Variants of a minibinder against a YgjP-like metallopeptidase

The target, a YgjP-like metallopeptidase domain-containing protein from Rikenellaceae: METKLQHPLLGEIVLCQTRRARRISLSVRSTGGVRLSFPCNVPRARALAFLESKTDWVIRTRDRLAARAAAHPAPAPCDIEALRSAAKAELPTRVEELARLHGFRYGRVTIRASRTKWGCCTGDNNLSLSLFLMTLPPHLRDFVLLHELCHTVHHDHSPHFHALLDRLTGGNEKLLSRELRSYSIPAR

The starting binder, 68 residues long: MSYIYRIEDFEVEIDDNSTVTIRGSGDRLSRRAIRRIARDFGVSLDEVEQAYDDNNGDPILILLEALR

Backbone model:
């Protein structure tokens, strides 16, 4: 259940108490939005105390995300149909090449105009890839594809997943992740 | 695709939309965990220990400094 709280320093905070949560979770979006989620067995007052102990972190994180967004503005509007055509021509073939090279098996590859995720992998090992991958440098496209292929083996972000992805990237998982975070998916 | 780092009961996640999420109980990290963070992020142990002391053992602030 979501409610809204006006915080004197942070502005609007979205509070969410759910059965799905196992720990207190505090999120800061690149747009500056703040969400506090907590389990049903955690009192609201304890979740708010956690938020209060992190108020300086929230402020600094919003400032950092805003500065990063200013330094890496969203790309100019693109011809989506040209990107879709390029993505359909290149991404399924590249997934197959990488899968063959590293011994992965996967299901279908679907190209979508997702503005929220570069890619994802379902429990049935089907891959959904954003056509906006075509706005990335080729080495970062490969990184996203390898990431989703690793999810066909490890459907979480365990140490096993990270070890596999790090091995496939020559020890560069953390570096590539940081570089990818400097890119934004084009806005509408 | 998310970048996730976990240590003890604490987790930092950065997703494709640059949303930063922290999860945990709010308790302190162990000294062993601090040494592991220094190793994992290639920062000096003195830097991580200084961040630990400066932030009264706040695990989120320690992880944030390491992720810089």
């Amino acid at each position: 259940m979501e409610t809204k709280l006006q915080h004197p320093l942070l502005g609007e905070i979205v509070l969410c108490q759910t059965r799905r949560a196992r720990r207190i979770s505090l999120s800061v979006r690149s747009t500056g939005g703040v969400r506090l989620s907590f389990p049903c067995n955690v009192p609201r007052a304890r979740a708010l105390a956690f938020l209060e102990s992190k108020t300086d972190w929230v402020i600094r994180t919003r400032d950092r995300l805003a500065a990063r967004a200013a330094a890496h503005p969203a790309p100019a509007p693109c011809d989506i149909e040209a990107l879709r055509s390029a993505a359909k021509a290149e991404l399924p073939t590249r997934v197959e090449e990488l899968a063959r090279l590293h011994g992965f098996r996967y299901g279908r590859v679907t190209i979508r105009a997702s503005r929220t995720k570069w890619g994802c992998c379902t429990g049935d090992n089907n891959l959904s890839l954003s056509l906006f991958l075509m706005t990335l440098p080729p080495h970062l496209r490969d990184f996203v594809l390898l990431h989703e292929l690793c999810h066909t083996v490890h459907h979480d972000h365990s140490p096993h997943f990270h070890a596999l992805l790090d091995r496939l990237t020559g020890g560069n998982e953390k570096l590539l992740s940081r570089e990818l975070r400097s890119y934004s998916i084009p806005a509408r | 695709m998310s970048y996730i780092y976990r240590i003890e009961d604490f987790e930092v996640e950065i997703d494709d939309n640059s949303t930063v999420t922290i999860r945990g109980s709010g308790d302190r990290l162990s000294r062993r965990a601090i040494r592991r963070i220094a190793r994992d992020f290639g920062v000096s142990l003195d830097e991580v220990e200084q961040a630990y002391d400066d932030n009264n053992g706040d695990p989120i602030l320690i992880l944030l400094e390491a992720l810089r």

At the site, the binder's third strand pairs with the target strand that runs from Ser25 to Arg29. On one side, that binder strand and the binder's third helix meet a helical target surface bearing Phe50, Lys54 and Trp57. On the other, a binder loop meets target residues Thr116 to Trp118, and binder Met1 rests among target Phe143, Val144, His147 and Leu180.

All structures and effects described here are model predictions, untested by experiment. Each variant is built from and compared with the current lead, which at first is the starting binder.

1. How does the N17K, I22H, L64W variant bind compared with the current lead? The binder's loop residue Asn17 touches target Ser30 and Thr116, strand residue Ile22 lies against target Leu26, Phe50, Lys54 and Trp57, and helix residue Leu64 meets the same tryptophan. The variant is predicted to bind more weakly and is dropped. It has no reliable pose. A polar histidine may suit the greasy patch poorly, but any of the edits could be responsible.

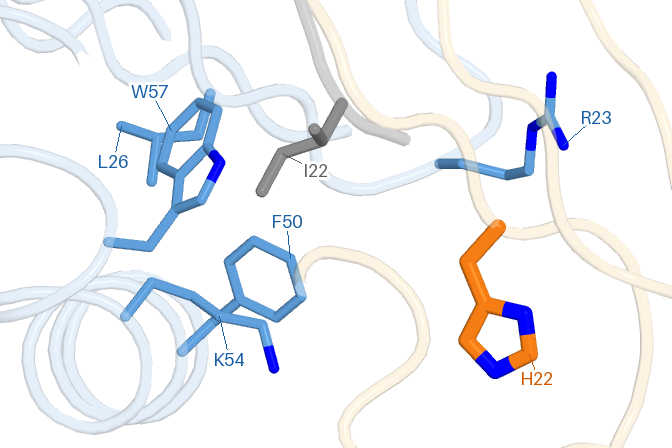
I22H overlaid on the lead's pose near target Leu26, Phe50, Lys54 and Trp57, with the old side chain gray, the new one orange and target residues blue. Each close-up shows one of several predicted models, with close polar atoms joined by dashes; the text counts only contacts that most of the models share.

2. Does the I4L, D40Q, D58W variant enhance binding, given that binder Ile4 contacts target His157 and His162, Asp40 grazes target Lys174, and Asp58 forms a salt bridge with target Lys54? No, predicted binding is about the same, and the lead stays. Leu4 only brushes target His157, Gln40 and Trp58 make no lasting contact, and the binder's third helix loses packing, while its Glu11 gains some against target Arg23. The lost salt bridge appears dispensable in this combination.

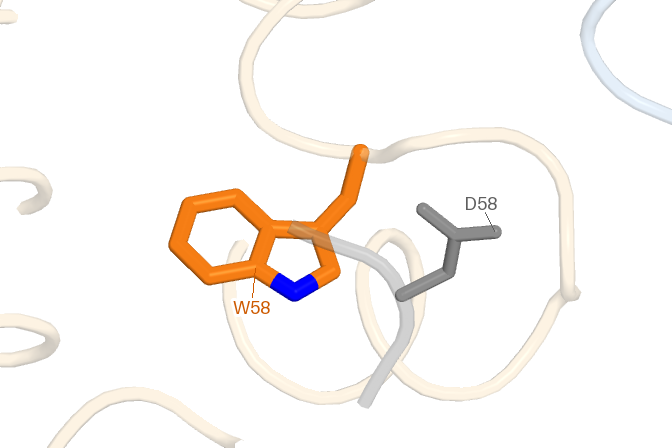
D58W, with the old binder laid onto the new pose and no target residue near enough to draw.

3. How do R6Y, F41Y and L64T affect the bound state? In the binder, first-strand Arg6 has no regular partner, first-helix Phe41 grazes target Lys174, and Leu64 rests on target Trp57. The modelled bound state is greatly destabilised, so the edits are discarded. No dependable pose emerges. Threonine may cover the tryptophan poorly and weaken the helix, though its effect cannot be separated from those of the tyrosines.

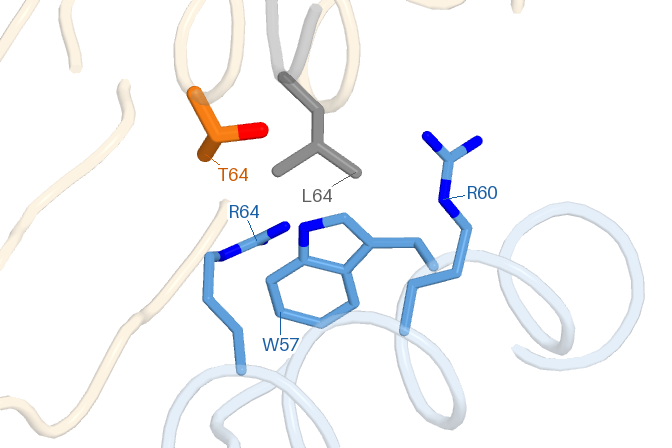
L64T with target Trp57, Arg60 and Arg64.

4. Can the T21W variant out-bind the current lead, whose Thr21 sits in the pairing strand, touching and hydrogen-bonding to target Ser27? No, it is predicted to fall far short and is dropped. The binder can no longer be placed with confidence. Tryptophan removes the hydroxyl and probably adds too much bulk where the two strands meet.

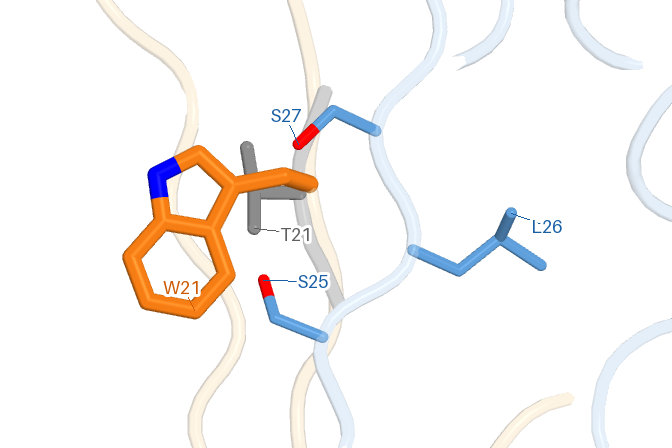
T21W overlaid on the lead's pose beside target Ser25, Leu26 and Ser27.

5. How does the D16A variant bind compared with the current lead, whose loop residue Asp16 touches target Lys117 and Trp118 and hydrogen-bonds to the latter's backbone? It is predicted to bind much more tightly and becomes the lead. Ala16 still touches both residues, and adds packing and backbone hydrogen bonds with target Thr116 and Ile185. Binder Met1 gains hydrogen bonds to target Trp118 and Glu148, and binder Tyr3 meets target Arg181. A small, uncharged side chain probably lets the loop settle close enough for the backbones to pair.

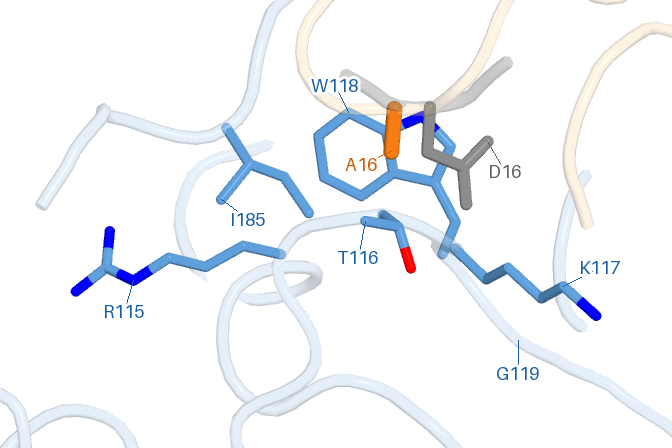
D16A among target Thr116, Lys117, Trp118 and Ile185.

6. Does the Y3I, D40K, L64K variant enhance binding, when binder Tyr3 lies against target Arg181, the Asp40 backbone bonds to target Lys174, and Leu64 covers target Trp57? No, it reduces predicted binding, and the lead is unchanged. Ile3 reaches target Ser177, Leu180 and Arg181, but Lys40 only skims its partner and Lys64 has no settled contact. Binder Ile22 also loses target Phe50 and Lys54. Poorer packing along the target helix plausibly outweighs the gains.

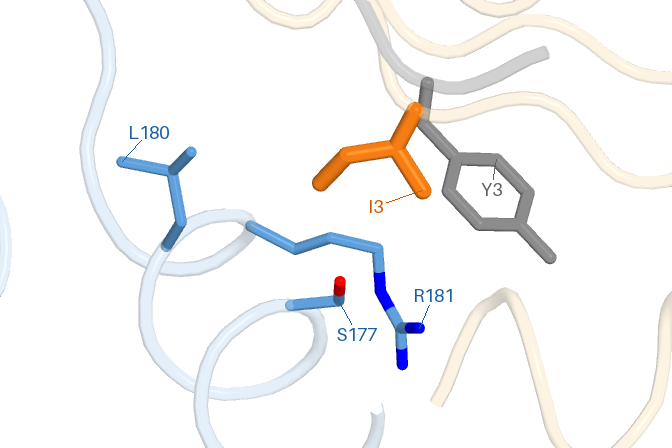
Y3I with target Ser177, Leu180 and Arg181.

7. What do V12F and I60S do to the bound state? Binder Val12, in the second strand, makes no consistent contact, while third-helix Ile60 touches target Phe50 and Lys54. The computed bound state is stabilised, and both edits are kept. Phe12 brushes target Trp57 and Ser60 rests against it. Binder Val20 gains target Leu65, and binder Ser25 and Asp27 engage target Arg46, although some other contacts lapse. Redistributing bulk may seat the binder better, but neither edit is tested alone.

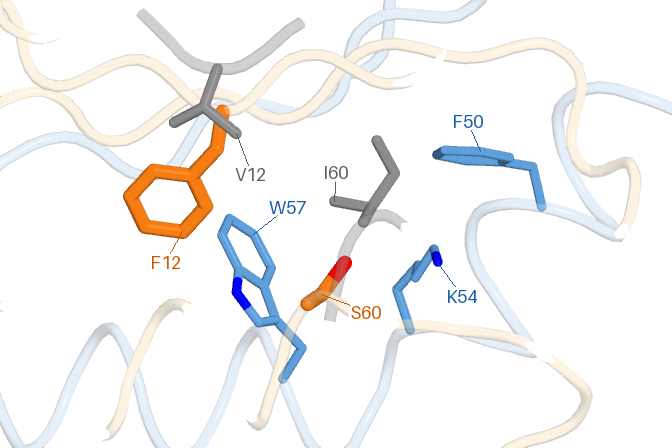
I60S and V12F with target Phe50, Lys54 and Trp57.

8. Can the F12Y, I22E variant out-bind the current lead, where Phe12 skims target Trp57 and Ile22 pairs with target Leu26 while filling the patch beside Phe50, Lys54 and Trp57? No, it is expected to fall well short, and it is set aside. The binder adopts a different pose in which neither new residue holds a contact. The likeliest cause is the cost of burying a charged glutamate in a largely nonpolar patch.

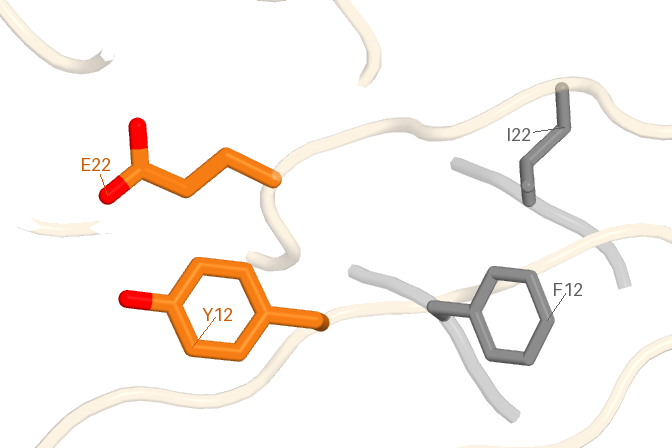
I22E and F12Y, with the old binder laid onto the new pose and no target residue within drawing range.

9. How does the L61D variant bind compared with the current lead, whose third-helix Leu61 leans on target Trp57? It is predicted to bind more weakly and is not kept. Asp61 forms a salt bridge with target Arg60, but binder Leu64 loses that arginine and binder Leu67 loses its backbone bond to target Arg64. The new charge pair apparently cannot repay the lost nonpolar packing.

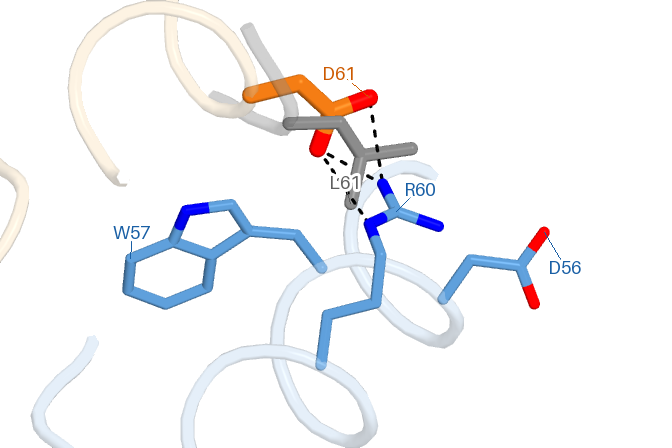
L61D beside target Asp56, Trp57 and Arg60.

10. Does the A16D, S18G, G24L variant enhance binding, given that binder Ala16 pairs with the backbones of target Thr116 and Ile185, Ser18 bonds to target Ser184, and Gly24 pairs with target Ile24? No, it sharply reduces predicted binding, so the lead stands. The pose changes: Asp16 has no stable partner, Gly18 grazes target Ser30, and Leu24 takes up target Leu26, Lys54 and Trp57. This suggests that the strand slips out of register, on top of the penalty already seen for aspartate at binder position 16.

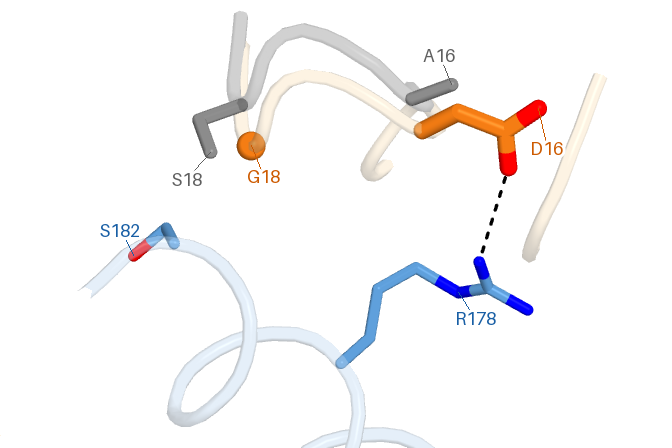
A16D and S18G near target Arg178 and Ser182, with the old binder laid onto the new pose.

11. What is the impact of F12Y, N17D and S60A on the bound state? Binder Phe12 brushes target Trp57, Ser60 rests on it, and Asn17 hydrogen-bonds to target Arg115 and Ser184. The modelled bound state is stabilised, and this variant becomes the lead. Tyr12 presses on and hydrogen-bonds to target Trp57, Asp17 pairs with the backbone of target Arg115, and Ala60 touches target Lys54 and Trp57. Any of these may help. Since tyrosine is acceptable here, I22E looks more clearly the problem in variant 8.

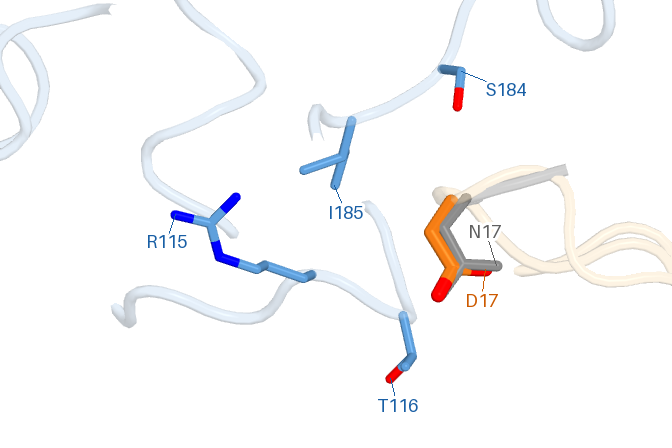
N17D with target Arg115, Thr116, Ser184 and Ile185.

12. Can the R23F, F41D, L67E variant out-bind the current lead, whose Arg23 lies against target Ser25, while Phe41 grazes target Lys174 and Leu67 grazes target Arg64 and Arg181? No, its predicted binding falls far short, and it is dropped. No trustworthy pose is found. These light contacts hardly explain so large a loss; replacing two hydrophobic helix residues with acids may disturb the binder's own fold.

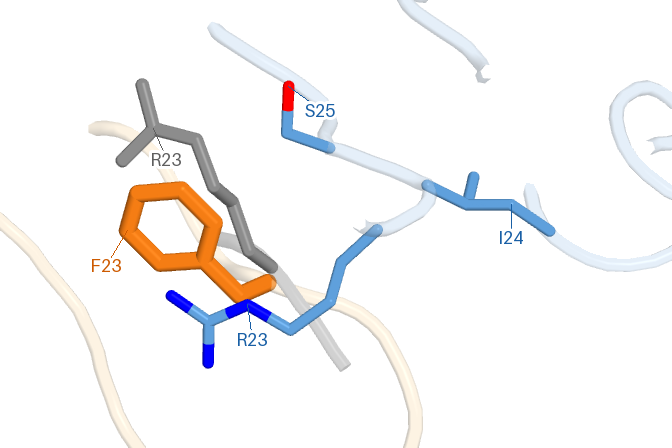
Binder edit R23F beside target Arg23, Ile24 and Ser25.

13. How does the V20T, L67I variant bind compared with the current lead? Binder Val20 pairs with target Val28 and nestles against target Trp57, Thr61 and Leu65, while Leu67 skims target Arg64 and Arg181. The variant is expected to bind more weakly, so the lead stays. Thr20 keeps the strand pairing but loses target Leu65, and Ile67 engages target Arg181 more fully. Threonine resembles valine in shape, so its hydroxyl in a nonpolar spot is the likely cost.

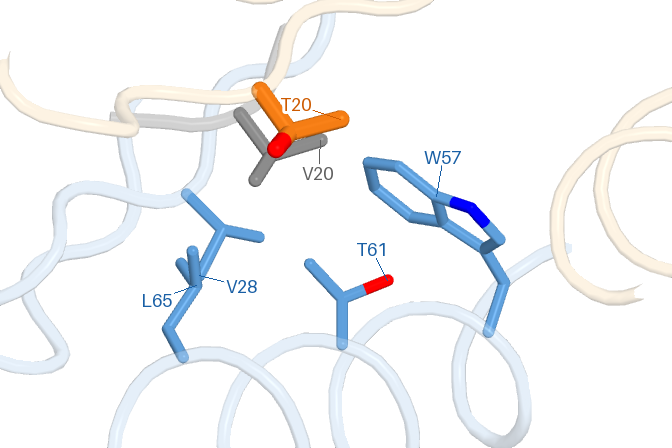
V20T with target Val28, Trp57, Thr61 and Leu65.

14. Does the A16D, T19D, S25E variant enhance binding, when binder Ala16 fits against target Thr116 to Trp118 and Ile185, Thr19 touches target Arg29, and Ser25 brushes target Phe50? No, it greatly reduces computed binding and is discarded. Asp19 and Glu25 form salt bridges with target Arg29 and Arg46, respectively. However, Asp16 retains only packing against target Thr116, and binder Met1 loses its backbone bonds to target Trp118 and Gly119. The loop's close fit seems to matter more than added charge pairs.

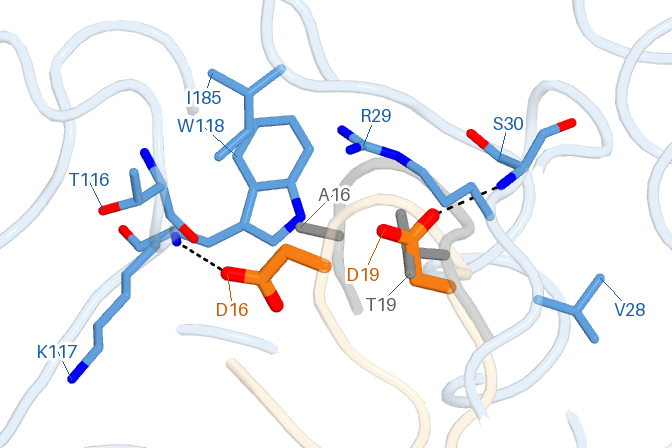
A16D and T19D with target Arg29, Ser30, Thr116, Trp118 and Ile185.

15. How do F10W, E13Q and S18T affect the bound state? In the binder's second strand, Phe10 has no regular contact and Glu13 grazes target Lys117, while third-strand Ser18 hydrogen-bonds to target Ser184. The predicted bound state is destabilised, and the edits are not kept. Trp10 reaches target Phe50 and Lys54, but binder Ile22 loses packing against target Leu26 and Phe50. Thr18 still touches target Ser184, though neither it nor binder Asp17 now bonds to it. The larger side chains may displace better contacts.

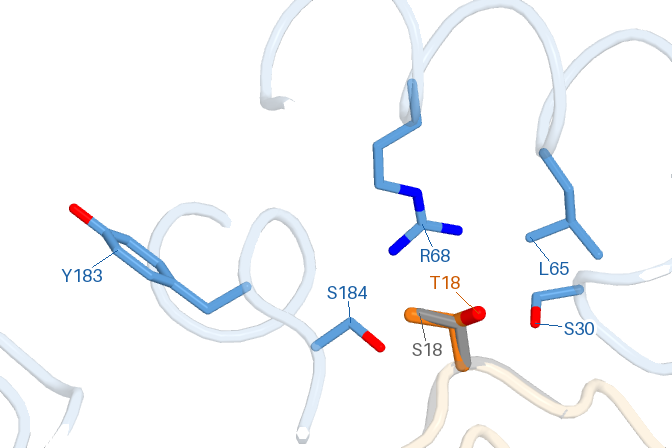
S18T with target Ser30, Leu65, Tyr183 and Ser184.

16. Can the T21I, D58E, L61D variant out-bind the current lead, whose Thr21 bonds to target Ser27, Asp58 pairs with target Lys54, and Leu61 lies on target Trp57 and Arg60? No, it is predicted to fall far short, and the lead holds. Its pose is uncertain. L61D is already unfavourable alone, and losing the Thr21 hydroxyl, as also happens with T21W, may add to the damage.

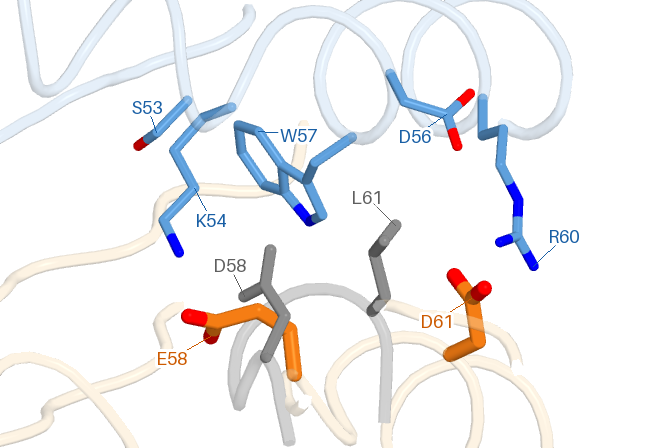
L61D and D58E overlaid on the lead's pose near target Lys54, Asp56, Trp57 and Arg60.

The best design overall is variant 11, which is predicted to bind far better than the start and has a confidently modelled interface. It differs from the start by V12Y, D16A, N17D and I60A, giving this sequence: MSYIYRIEDFEYEIDADSTVTIRGSGDRLSRRAIRRIARDFGVSLDEVEQAYDDNNGDPALILLEALR

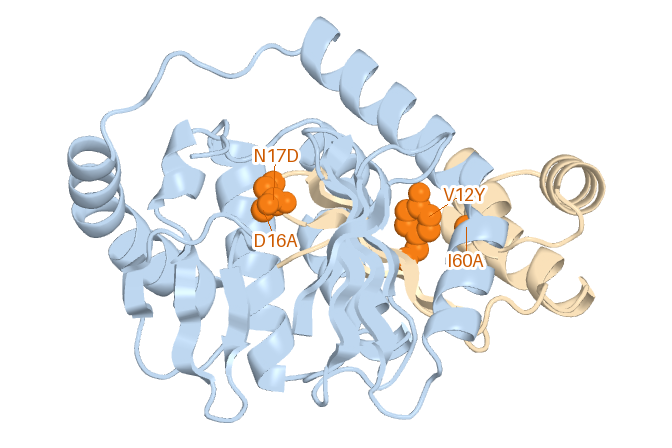
The whole final complex, with the target pale blue, the binder pale orange and side chains that differ from the start as orange spheres.

What does this target want from a binder? The predictions favor a strand whose backbone pairs with target Ile24, Leu26 and Val28. On that strand, nonpolar Val20 and Ile22 face the patch around target Trp57, and the small hydroxyl-bearing Thr21 meets target Ser27. They also favor alanine at binder position 16, the one gain traced to a single edit, which appears to let both the loop and binder Met1 bond to the target's backbone.

Around target Trp57, the preferred binder combination is aromatic Tyr12, small Ala60, and hydrophobic Leu61 and Leu64, though most of that evidence comes from grouped edits. The predictions argue against aspartate at binder position 16, bulk at 21, and polar or charged replacements at 20, 22, 61 and 64. New salt bridges are not expected to compensate for lost nonpolar packing or backbone pairing.